# Reshaping a nanobody against DrrA

The surface our nanobody covers is a patchwork of helices and loops, where aromatic and aliphatic side chains lie alongside charged ones. It belongs to DrrA, the bacterial daunorubicin/doxorubicin resistance ATP-binding protein.

Here is the target: MVLQITGLSYRYGDHVAVNSLDLKIETGSFFGFLGPNGAGKTTTIECIAGLKGDWAGEMLMFDQPYAPATNVDDRRRIGLVPQDIALYDDLTAKENLFFFGQLAGLGKVKLRDRVNHALALAGLEERANDRAGQFSGGMKRRLNLAIGQLHEPELLLLDEPTAGVDPQSRSHLFEALKSLNRAGTTIMYTTHYMEEVEKLCDRIAIMNAGNAVAVGTAAELSGLIGDPNANLETVFLELTGHTLRD

And here is the starting nanobody: QVQLQESGGGLVQAGGSLRLSCTTSGLDLDTSILSWFRQAPGEEREFVGAIDWLLGLSDYADSVKGRFTISRDNAKNTFYLQMNSLKTEDTAVYYCAALALRRSEEDKKSGYWGQGTQVTVSS

Modelled complex:
């Protein structure tokens, strides 16, 4: 079990964004985190990443206490690909990768090797010396993915990584993620697009209004509503009474 | 709008010390990666050091490690580069930079740069 969450709760004042969430992510899995905007997905990701420290509940990584907001070693075990792209537009693709790799603590030889791997993963080898500000949204998204995995995290967190991405760049992103997962990287992939989850993910948590309403494989989730041919949109509608696109 | 402005540059003798300041506006220092870069004449911009106070991540270039330290004062919206045991090869224009991990809805950028301040180390 790479990550186990028990009773995770987070509030913005009176607004409950995450409501006693229980979640288990198995090592090597491609885990889907599906729900509409406002379901608590980004808040959950930020708690796991250590960007929010005032949550309630418990997190375990490899069955040990996990405290990312206050423990640097715990934080270094994860990679985050945020929904908003975080790049220095005035630096080249290669310079951005060196910057983030150095910040993650990679030594000189390892850093060079990982930067080369990251450029290949992003499909940016021939654009390595071009400034990131010249890149399309899809190219920036692929570079952001490559940054998130530079230090070889135990768990890679992606927050709606296809937002604003053209179909070709989306296909590149999916191929890169599948390659990482086949090589052993555990992935938590958040989206509100059911098609992405059905295409990529082994297990899925369906989120609504700060709650995990169901967890399982696509087949298990269809079985919950008594329709083995149901897609996840139908499952979501039956479990919650409204559509994902709401 | 996010703005960064360096100050504290100047002429200093080798072996001396200097502290650069980066005054910010429109930026949350707690949720930003705070960094310094430098550029010598005819050279490319070089990484000096960076720190993320929220996550406890930091690194410095090998050429400055143990001599340079980044610190901050949230009350003044300012972060600093303390430069000790200065060498002639430290002569450069120094730039402060910040990478905001939570972008403002009004600003589509995440990376911001100051205008630069000259540091000259004489032998």
């Amino acid at each position: 079990m790479v990550l186990q969450i028990t009773g995770l709760s987070y509030r913005y004042g009176d607004h409950v964004a995450v409501n006693s969430l229980d979640l288990k992510i198995e090592t090597g899995s491609f885990f889907g985190f599906l729900g509409p905007n406002g379901a608590g997905k980004t808040t959950t990701i930020e708690c796991i990443a250590g960007l929010k420290g005032d949550w309630a509940g418990e997190m375990l990584m490899f069955d040990q206490p996990y405290a990312p907001a206050t423990n640097v070693d715990d934080r270094r075990r994860i990679g985050l690909v945020p929904q908003d792209i975080a790049l220095y537009d005035d630096l080249t693709a290669k310079e951005n990768l060196f910057f983030f790799g150095q910040l993650a603590g990679l030594g000189k030889v390892k850093l060079r090797d990982r930067v080369n791997h990251a450029l290949a993963l992003a499909g940016l080898e021939e654009r390595a010396n071009d400034r990131a500000g010249q890149f399309s949204g899809g190219m920036k998204r692929r570079l952001n993915l490559a940054i998130g995995q530079l230090h070889e995290p135990e768990l890679l967190l992606l927050d709606e990584p296809t937002a604003g991405v053209d179909p070709q760049s989306r296909s590149h992103l999916f191929e890169a993620l599948k390659s990482l997962n086949r090589a052993g990287t555990t992935i938590m992939y958040t989206t509100h697009y059911m098609e992405e989850v059905e295409k990529l993910c082994d297990r899925i948590a369906i989120m609504n209004a700060g709650n995990a309403v169901a967890v399982g494989t696509a087949a298990e989730l269809s079985g919950l509503i008594g329709d083995p041919n149901a897609n996840l949109e139908t499952v979501f509608l039956e479990l919650t009474g409204h559509t994902l696109r709401d | 709008q996010v703005q960064l402005q360096e100050s504290g540059g100047g002429l200093v003798q080798a072996g001396g010390s200097l502290r650069l300041s980066c005054t910010t506006s429109g930026l949350d220092l707690d949720t930003s990666i705070l960094s310094w870069f430098r550029q010598a004449p005819g050279e490319e911009r070089e990484f000096v050091g960076a720190i993320d106070w929220l996550l406890g991540l930091s690194d410095y270039a090998d050429s400055v490690k143990g001599r340079f330290t980044i610190s901050r004062d949230n009350a003044k919206n300012t972060f600093y580069l303390q430069m000790n045991s200065l060498k002639t090869e430290d002569t450069a224009v120094y730039y402060c930079a910040a990478l905001a991990l939570r972008r403002s809805e009004e600003d589509k950028k995440s990376g911001y740069w100051g205008q630069g301040t000259q540091v000259t180390v004489s032998s």

Every structure and outcome here is computed, with nothing measured at the bench. Numbering runs sequentially along each chain, without an antibody scheme, and each round changes the binder, starting from the running best.

## Round 1: L57R

We begin in CDR2, where L57 rests against target R76 and L103. Swapping it for arginine is predicted to improve binding, so we keep it.

R57 retains the L103 contact, and an unfavorable pairing of binder E44 with target E95 disappears. That relief may contribute, though the local contacts offer little explanation.

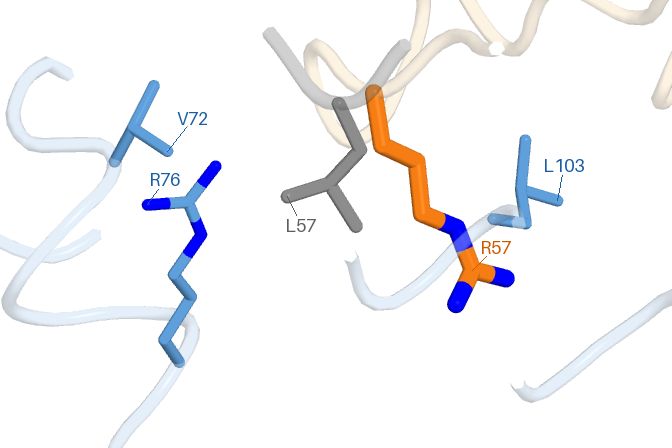
L57R beside target V72, R76 and L103, with the old side chain gray, the new one orange and target residues blue. In every panel, a dashed line is a polar contact in that particular model; the text goes by what most predictions agree on, which may be fewer bonds.

## Round 2: K109E

Next we reverse a charge in CDR3, where K109 has no steady partner. Predicted binding is stronger, and the swap joins the running best.

E109 forms a salt bridge with target K140, while binder K108 gains a backbone hydrogen bond to target I85. Complementary charge probably helps anchor the loop.

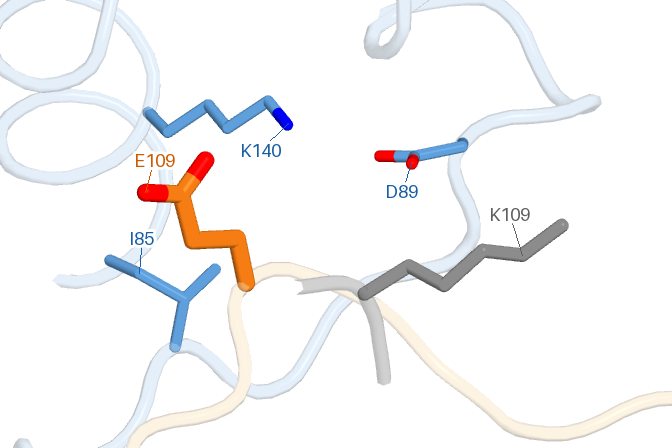
K109E with target I85, D89 and K140.

## Round 3: I33L/G56Y/R57S/E109H

I33 in CDR1 touches target F99, F100 and L103. In CDR2, the G56 backbone bonds to target R76, and R57 now lies along target R76 and L103 through G105. E109 holds its salt bridge. With these swaps, the modelled interface deteriorates sharply.

The binder shifts. L33 keeps only L103, Y56 grazes the surface, S57 meets target V72, and H109 trades the bridge for a hydrogen bond to target D89. Lost packing and charge pairing could both matter.

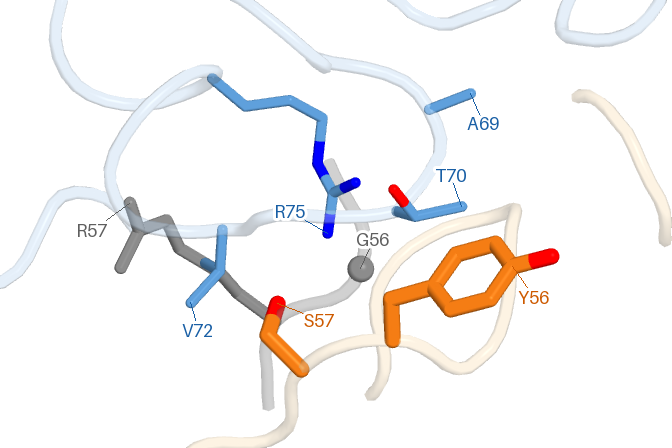
R57S and G56Y near target A69, V72 and R75, with the old binder laid onto the new pose.

## Round 4: D52V/L55Y/L99F/S110L

In CDR2, D52 touches target L103, and L55 target R75 and R76. In CDR3, L99 nestles among target A86, L87, Y88 and F100, while S110 hydrogen-bonds to target D89. This combination is expected to reduce affinity greatly.

No reliable bound arrangement emerges. Added bulk may crowd the interface, but we cannot single out one swap.

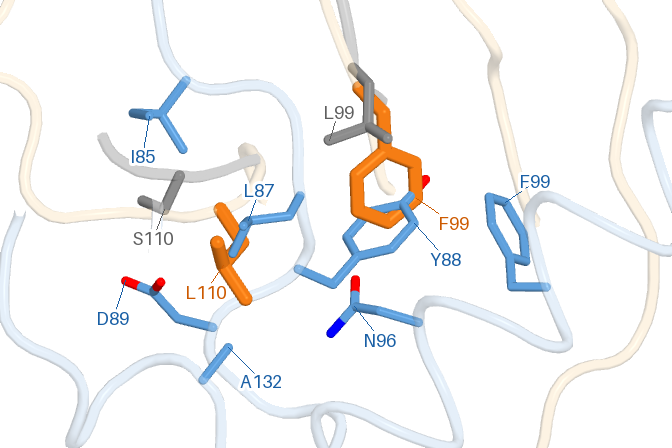
L99F and S110L laid onto the earlier pose, near target L87, Y88, D89 and F99.

## Round 5: S35D/R57W/A98V/R102E

S35 in CDR1 hydrogen-bonds to target Y88, and R57 covers the stretch around target L103. In CDR3, A98 brushes that same tyrosine, and R102 bonds to the backbone of target L51. Predicted binding is far weaker after these swaps.

The binder cannot be placed with confidence. Burying an aspartate beside aromatic rings is one possible cost among several.

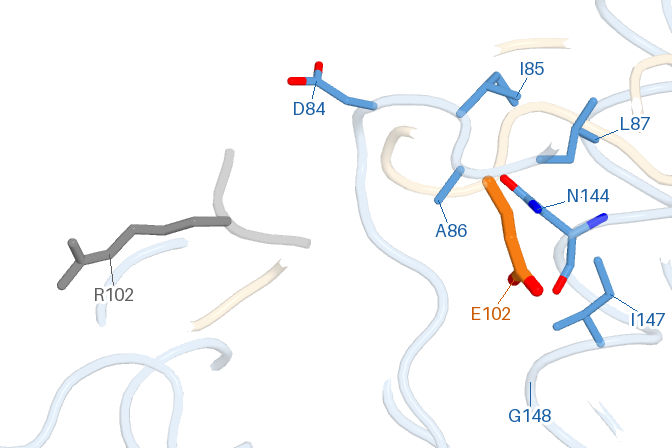
R102E laid onto the earlier pose, with target D84, I85, A86 and L87.

## Round 6: S110A

Now we remove the hydroxyl from S110, the CDR3 partner of target D89. This is expected to hurt.

A110 settles against target A86, and binder F37 loses contact with target Y88 amid other rearrangements. The new contacts apparently fail to repay the lost hydrogen bond and packing.

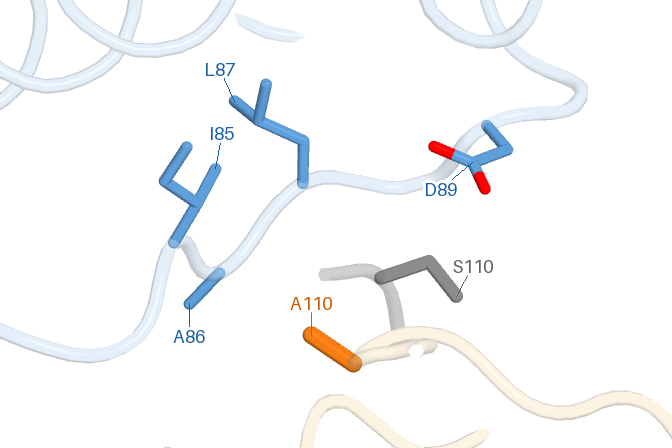
S110A with target I85, A86, L87 and D89.

## Round 7: S58R/L99Y/R102S/E109D

S58 in CDR2 only skims target L103. In CDR3, L99 sits by target Y88 and F100, R102 bonds to target L51, and E109 pairs with target K140. Together, the swaps are predicted to impair binding severely.

There is no trustworthy pose to inspect. Both variants with an aromatic at binder position 99 fare badly, suggesting limited room, although neither isolates that change.

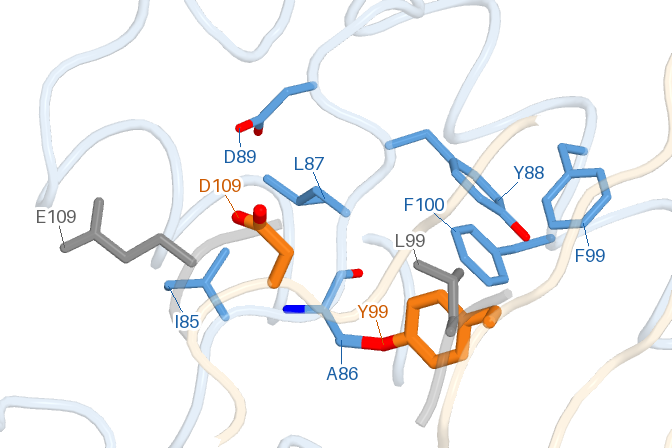
L99Y and E109D with target A86, L87, Y88, D89 and F100.

## Round 8: A50L

A50 in CDR2 points its methyl group at target F99 and L103. With leucine there, the modelled interface deteriorates greatly.

The binding geometry becomes uncertain. Leucine suits these hydrophobic neighbors chemically, so its size is the likely problem.

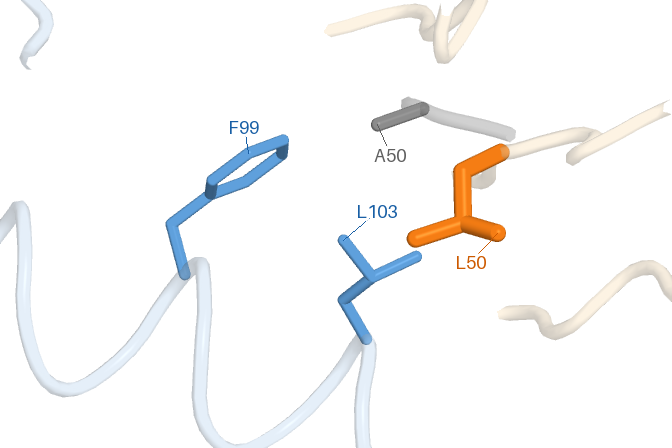
A50L with target F99 and L103.

## Round 9: R103L

R103 in CDR3 hydrogen-bonds to target T42 and Q83, and through its backbone to target E46. Leucine is expected to hurt considerably.

L103 loses those bonds and leans on target D84, while binder R45 loses its salt bridge to target D90. A purely hydrocarbon side chain probably suits this polar patch poorly.

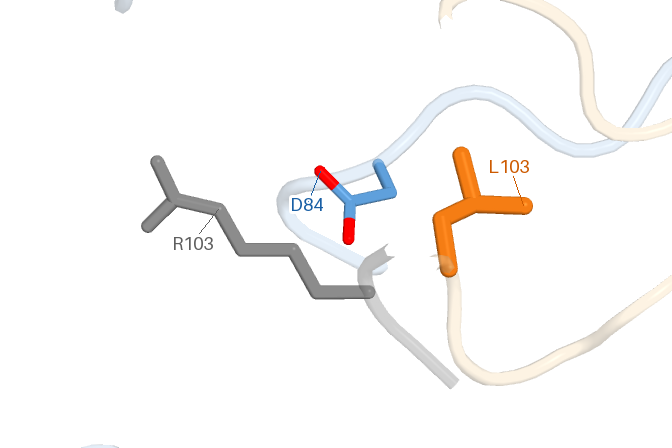
R103L near target D84, with the old binder laid onto the new pose.

## Round 10: D52G

Back in CDR2, we remove the side chain of D52, which touches target L103. Predicted binding is much weaker.

No dependable pose remains. Glycine may loosen the loop as well as surrendering the contact.

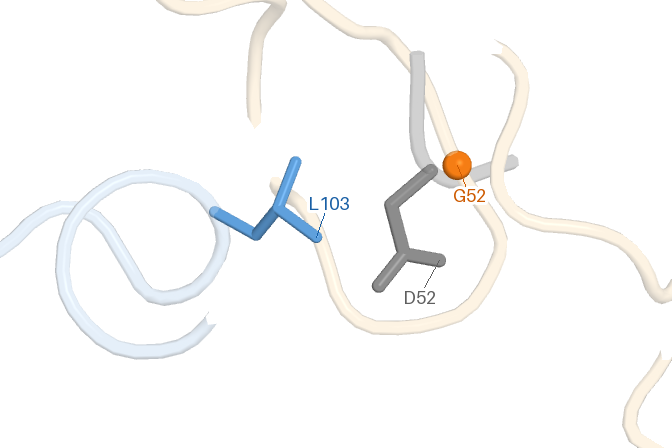
D52G with target L103.

## Round 11: S104A

S104 in CDR3 hydrogen-bonds to target D84 through both side chain and backbone. Alanine is expected to reduce affinity.

A104 has no stable contact, and the bond from binder K108 to target I85 goes too. The hydroxyl seems to help position the loop.

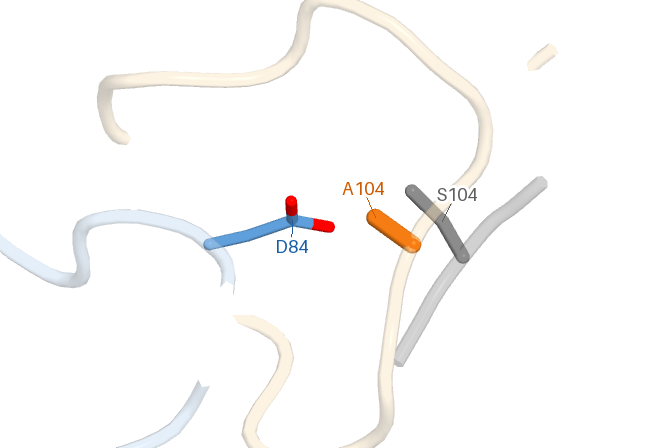
S104A with target D84.

## Round 12: S104T

What about threonine, which gives this partner of target D84 an extra methyl group? It is predicted to impair binding.

T104 also loses hold of D84. A hydroxyl alone appears insufficient, perhaps because branching disturbs its geometry.

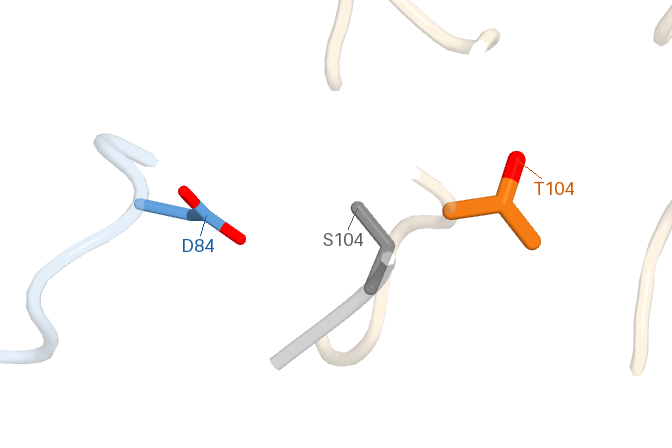
S104T with target D84.

## Round 13: S35V

In CDR1, valine replaces S35, which hydrogen-bonds to target Y88 and touches target F99. The modelled interface deteriorates markedly.

We get no convincing placement. Valine's side chain cannot make that hydrogen bond, a plausible reason for the loss.

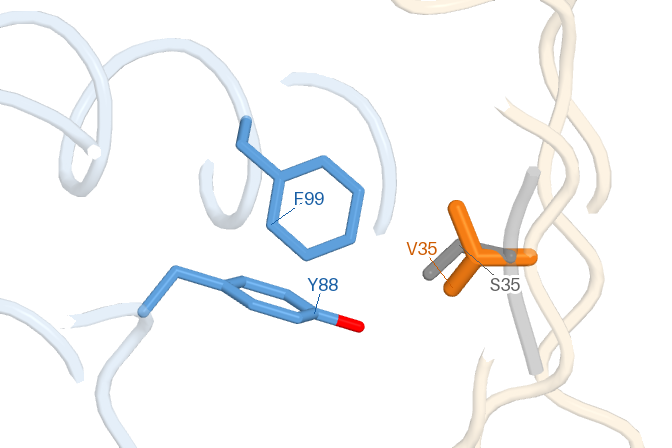
S35V with target Y88 and F99.

## Round 14: S35T/D52S/L54Y/S110A

The running best is still the design from round 2. Its S35 bonds to target Y88, D52 touches target L103, L54 in CDR2 contacts target L51 and R75, and S110 bonds to target D89. These swaps are expected to enhance affinity, and all carry forward.

T35 both bonds to and presses against Y88. Y54 keeps leucine's partners and adds target A49, hydrogen-bonding to its backbone. S52 only grazes L103, while A110 touches target A86 and makes a backbone bond to target I85. The gain belongs to the combination: S110A was unfavorable alone, so its cost may be outweighed or altered here.

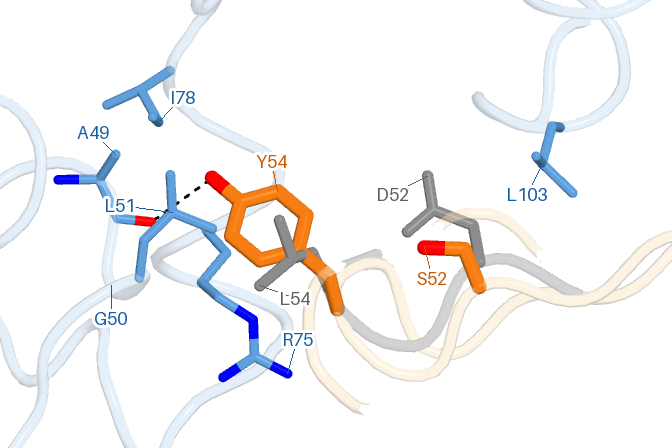
L54Y and D52S with target A49, L51, R75 and L103.

## Round 15: R103T

In the new running best, R103 still engages target T42, E46 and Q83. Threonine leaves predicted binding about the same, so arginine stays.

T103 hydrogen-bonds to target D84 instead, which may compensate.

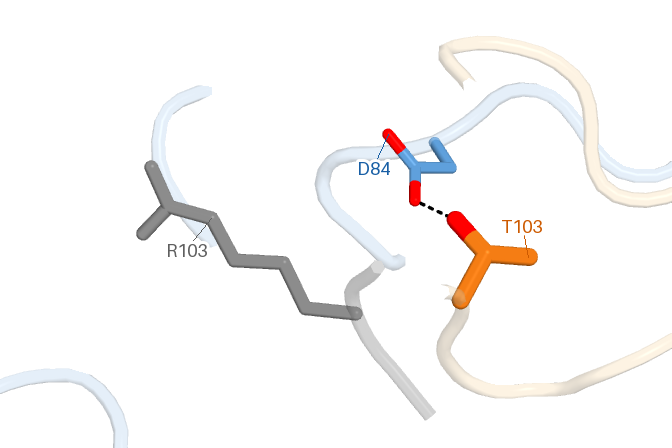
R103T near target D84, with the old binder laid onto the new pose.

## Round 16: R103Y

Now tyrosine replaces that arginine, with the same contacts at stake. Expected affinity is essentially unchanged, and again we retain arginine.

Y103 hardly reaches target D84, and binder R102 no longer sits near the like-charged target K52. The contacts do not readily explain this tolerance. Polarity may separate threonine and tyrosine from leucine, but leucine was tried in a different background.

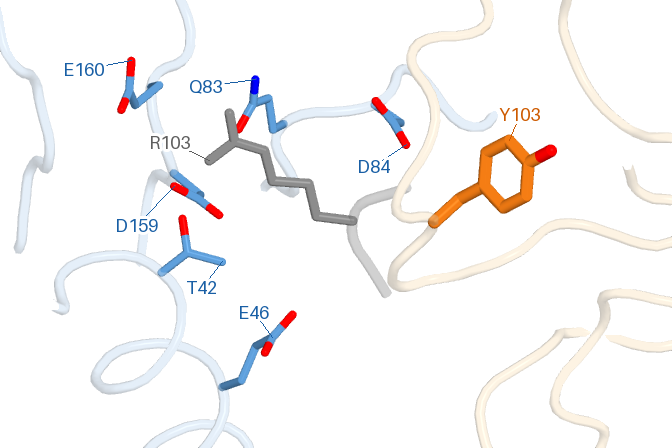
R103Y with target T42, E46, Q83 and D84.

## Round 17: Y54L

Y54 lies against target A49, L51 and R75, bonding to the A49 backbone. Returning it to leucine is predicted to impair binding drastically.

The pose is no longer well defined. The ring and its hydroxyl therefore seem important in this background, even though earlier designs accommodate leucine.

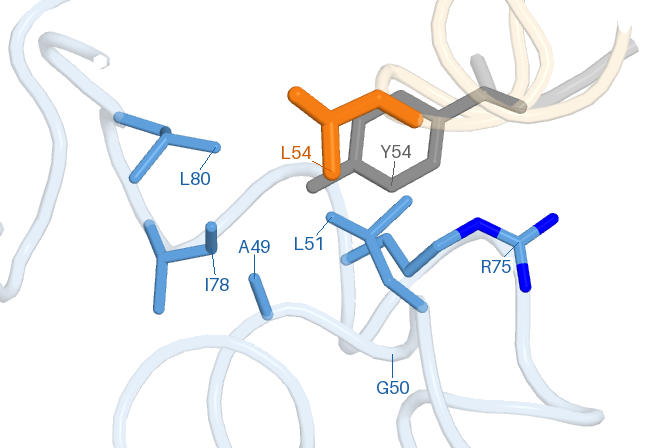
Y54L with target A49, G50, L51 and R75.

## What this target wants

The overall best is the design from round 14, carrying S35T/D52S/L54Y/L57R/K109E/S110A. Its interface is confidently modelled, and predicted binding is far stronger than at the start.

Here is its sequence: QVQLQESGGGLVQAGGSLRLSCTTSGLDLDTSILTWFRQAPGEEREFVGAISWYLGRSDYADSVKGRFTISRDNAKNTFYLQMNSLKTEDTAVYYCAALALRRSEEDKEAGYWGQGTQVTVSS

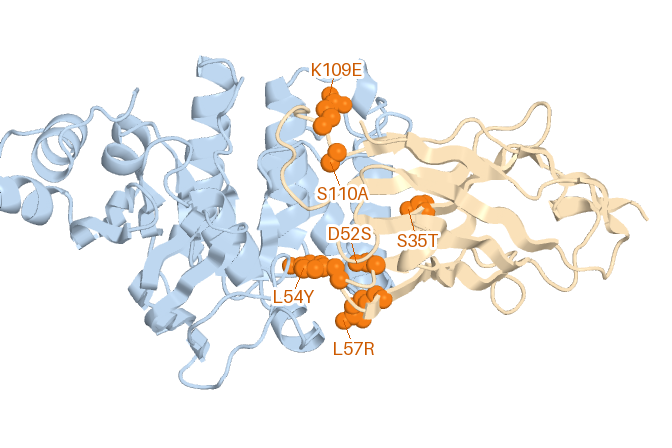
The final complex, with the target pale blue, the binder pale orange and side chains that differ from the start as orange spheres.

The predictions favor a snug hydrophobic center, with binder I33, F37, F47, A50 and L99 covering the patch formed by target Y88, F99, F100 and L103. Binder position 50 does best kept small, and position 35 with a small hydroxyl side chain facing target Y88.

Around that center, they favor tyrosine at binder position 54 reaching target A49, arginine at 57 along target L103, serine at 104 bonding to target D84, and glutamate at 109 opposite target K140. In the final background, binder position 103 accepts arginine, threonine or tyrosine, while the value of alanine at 110 remains unresolved.

On the binder, the predictions argue against extra bulk at 50, glycine at 52, leucine at 103, branching at 104, and stripping the hydroxyl from 35 or 104. Once the other swaps are in place, they also argue against giving up Y54.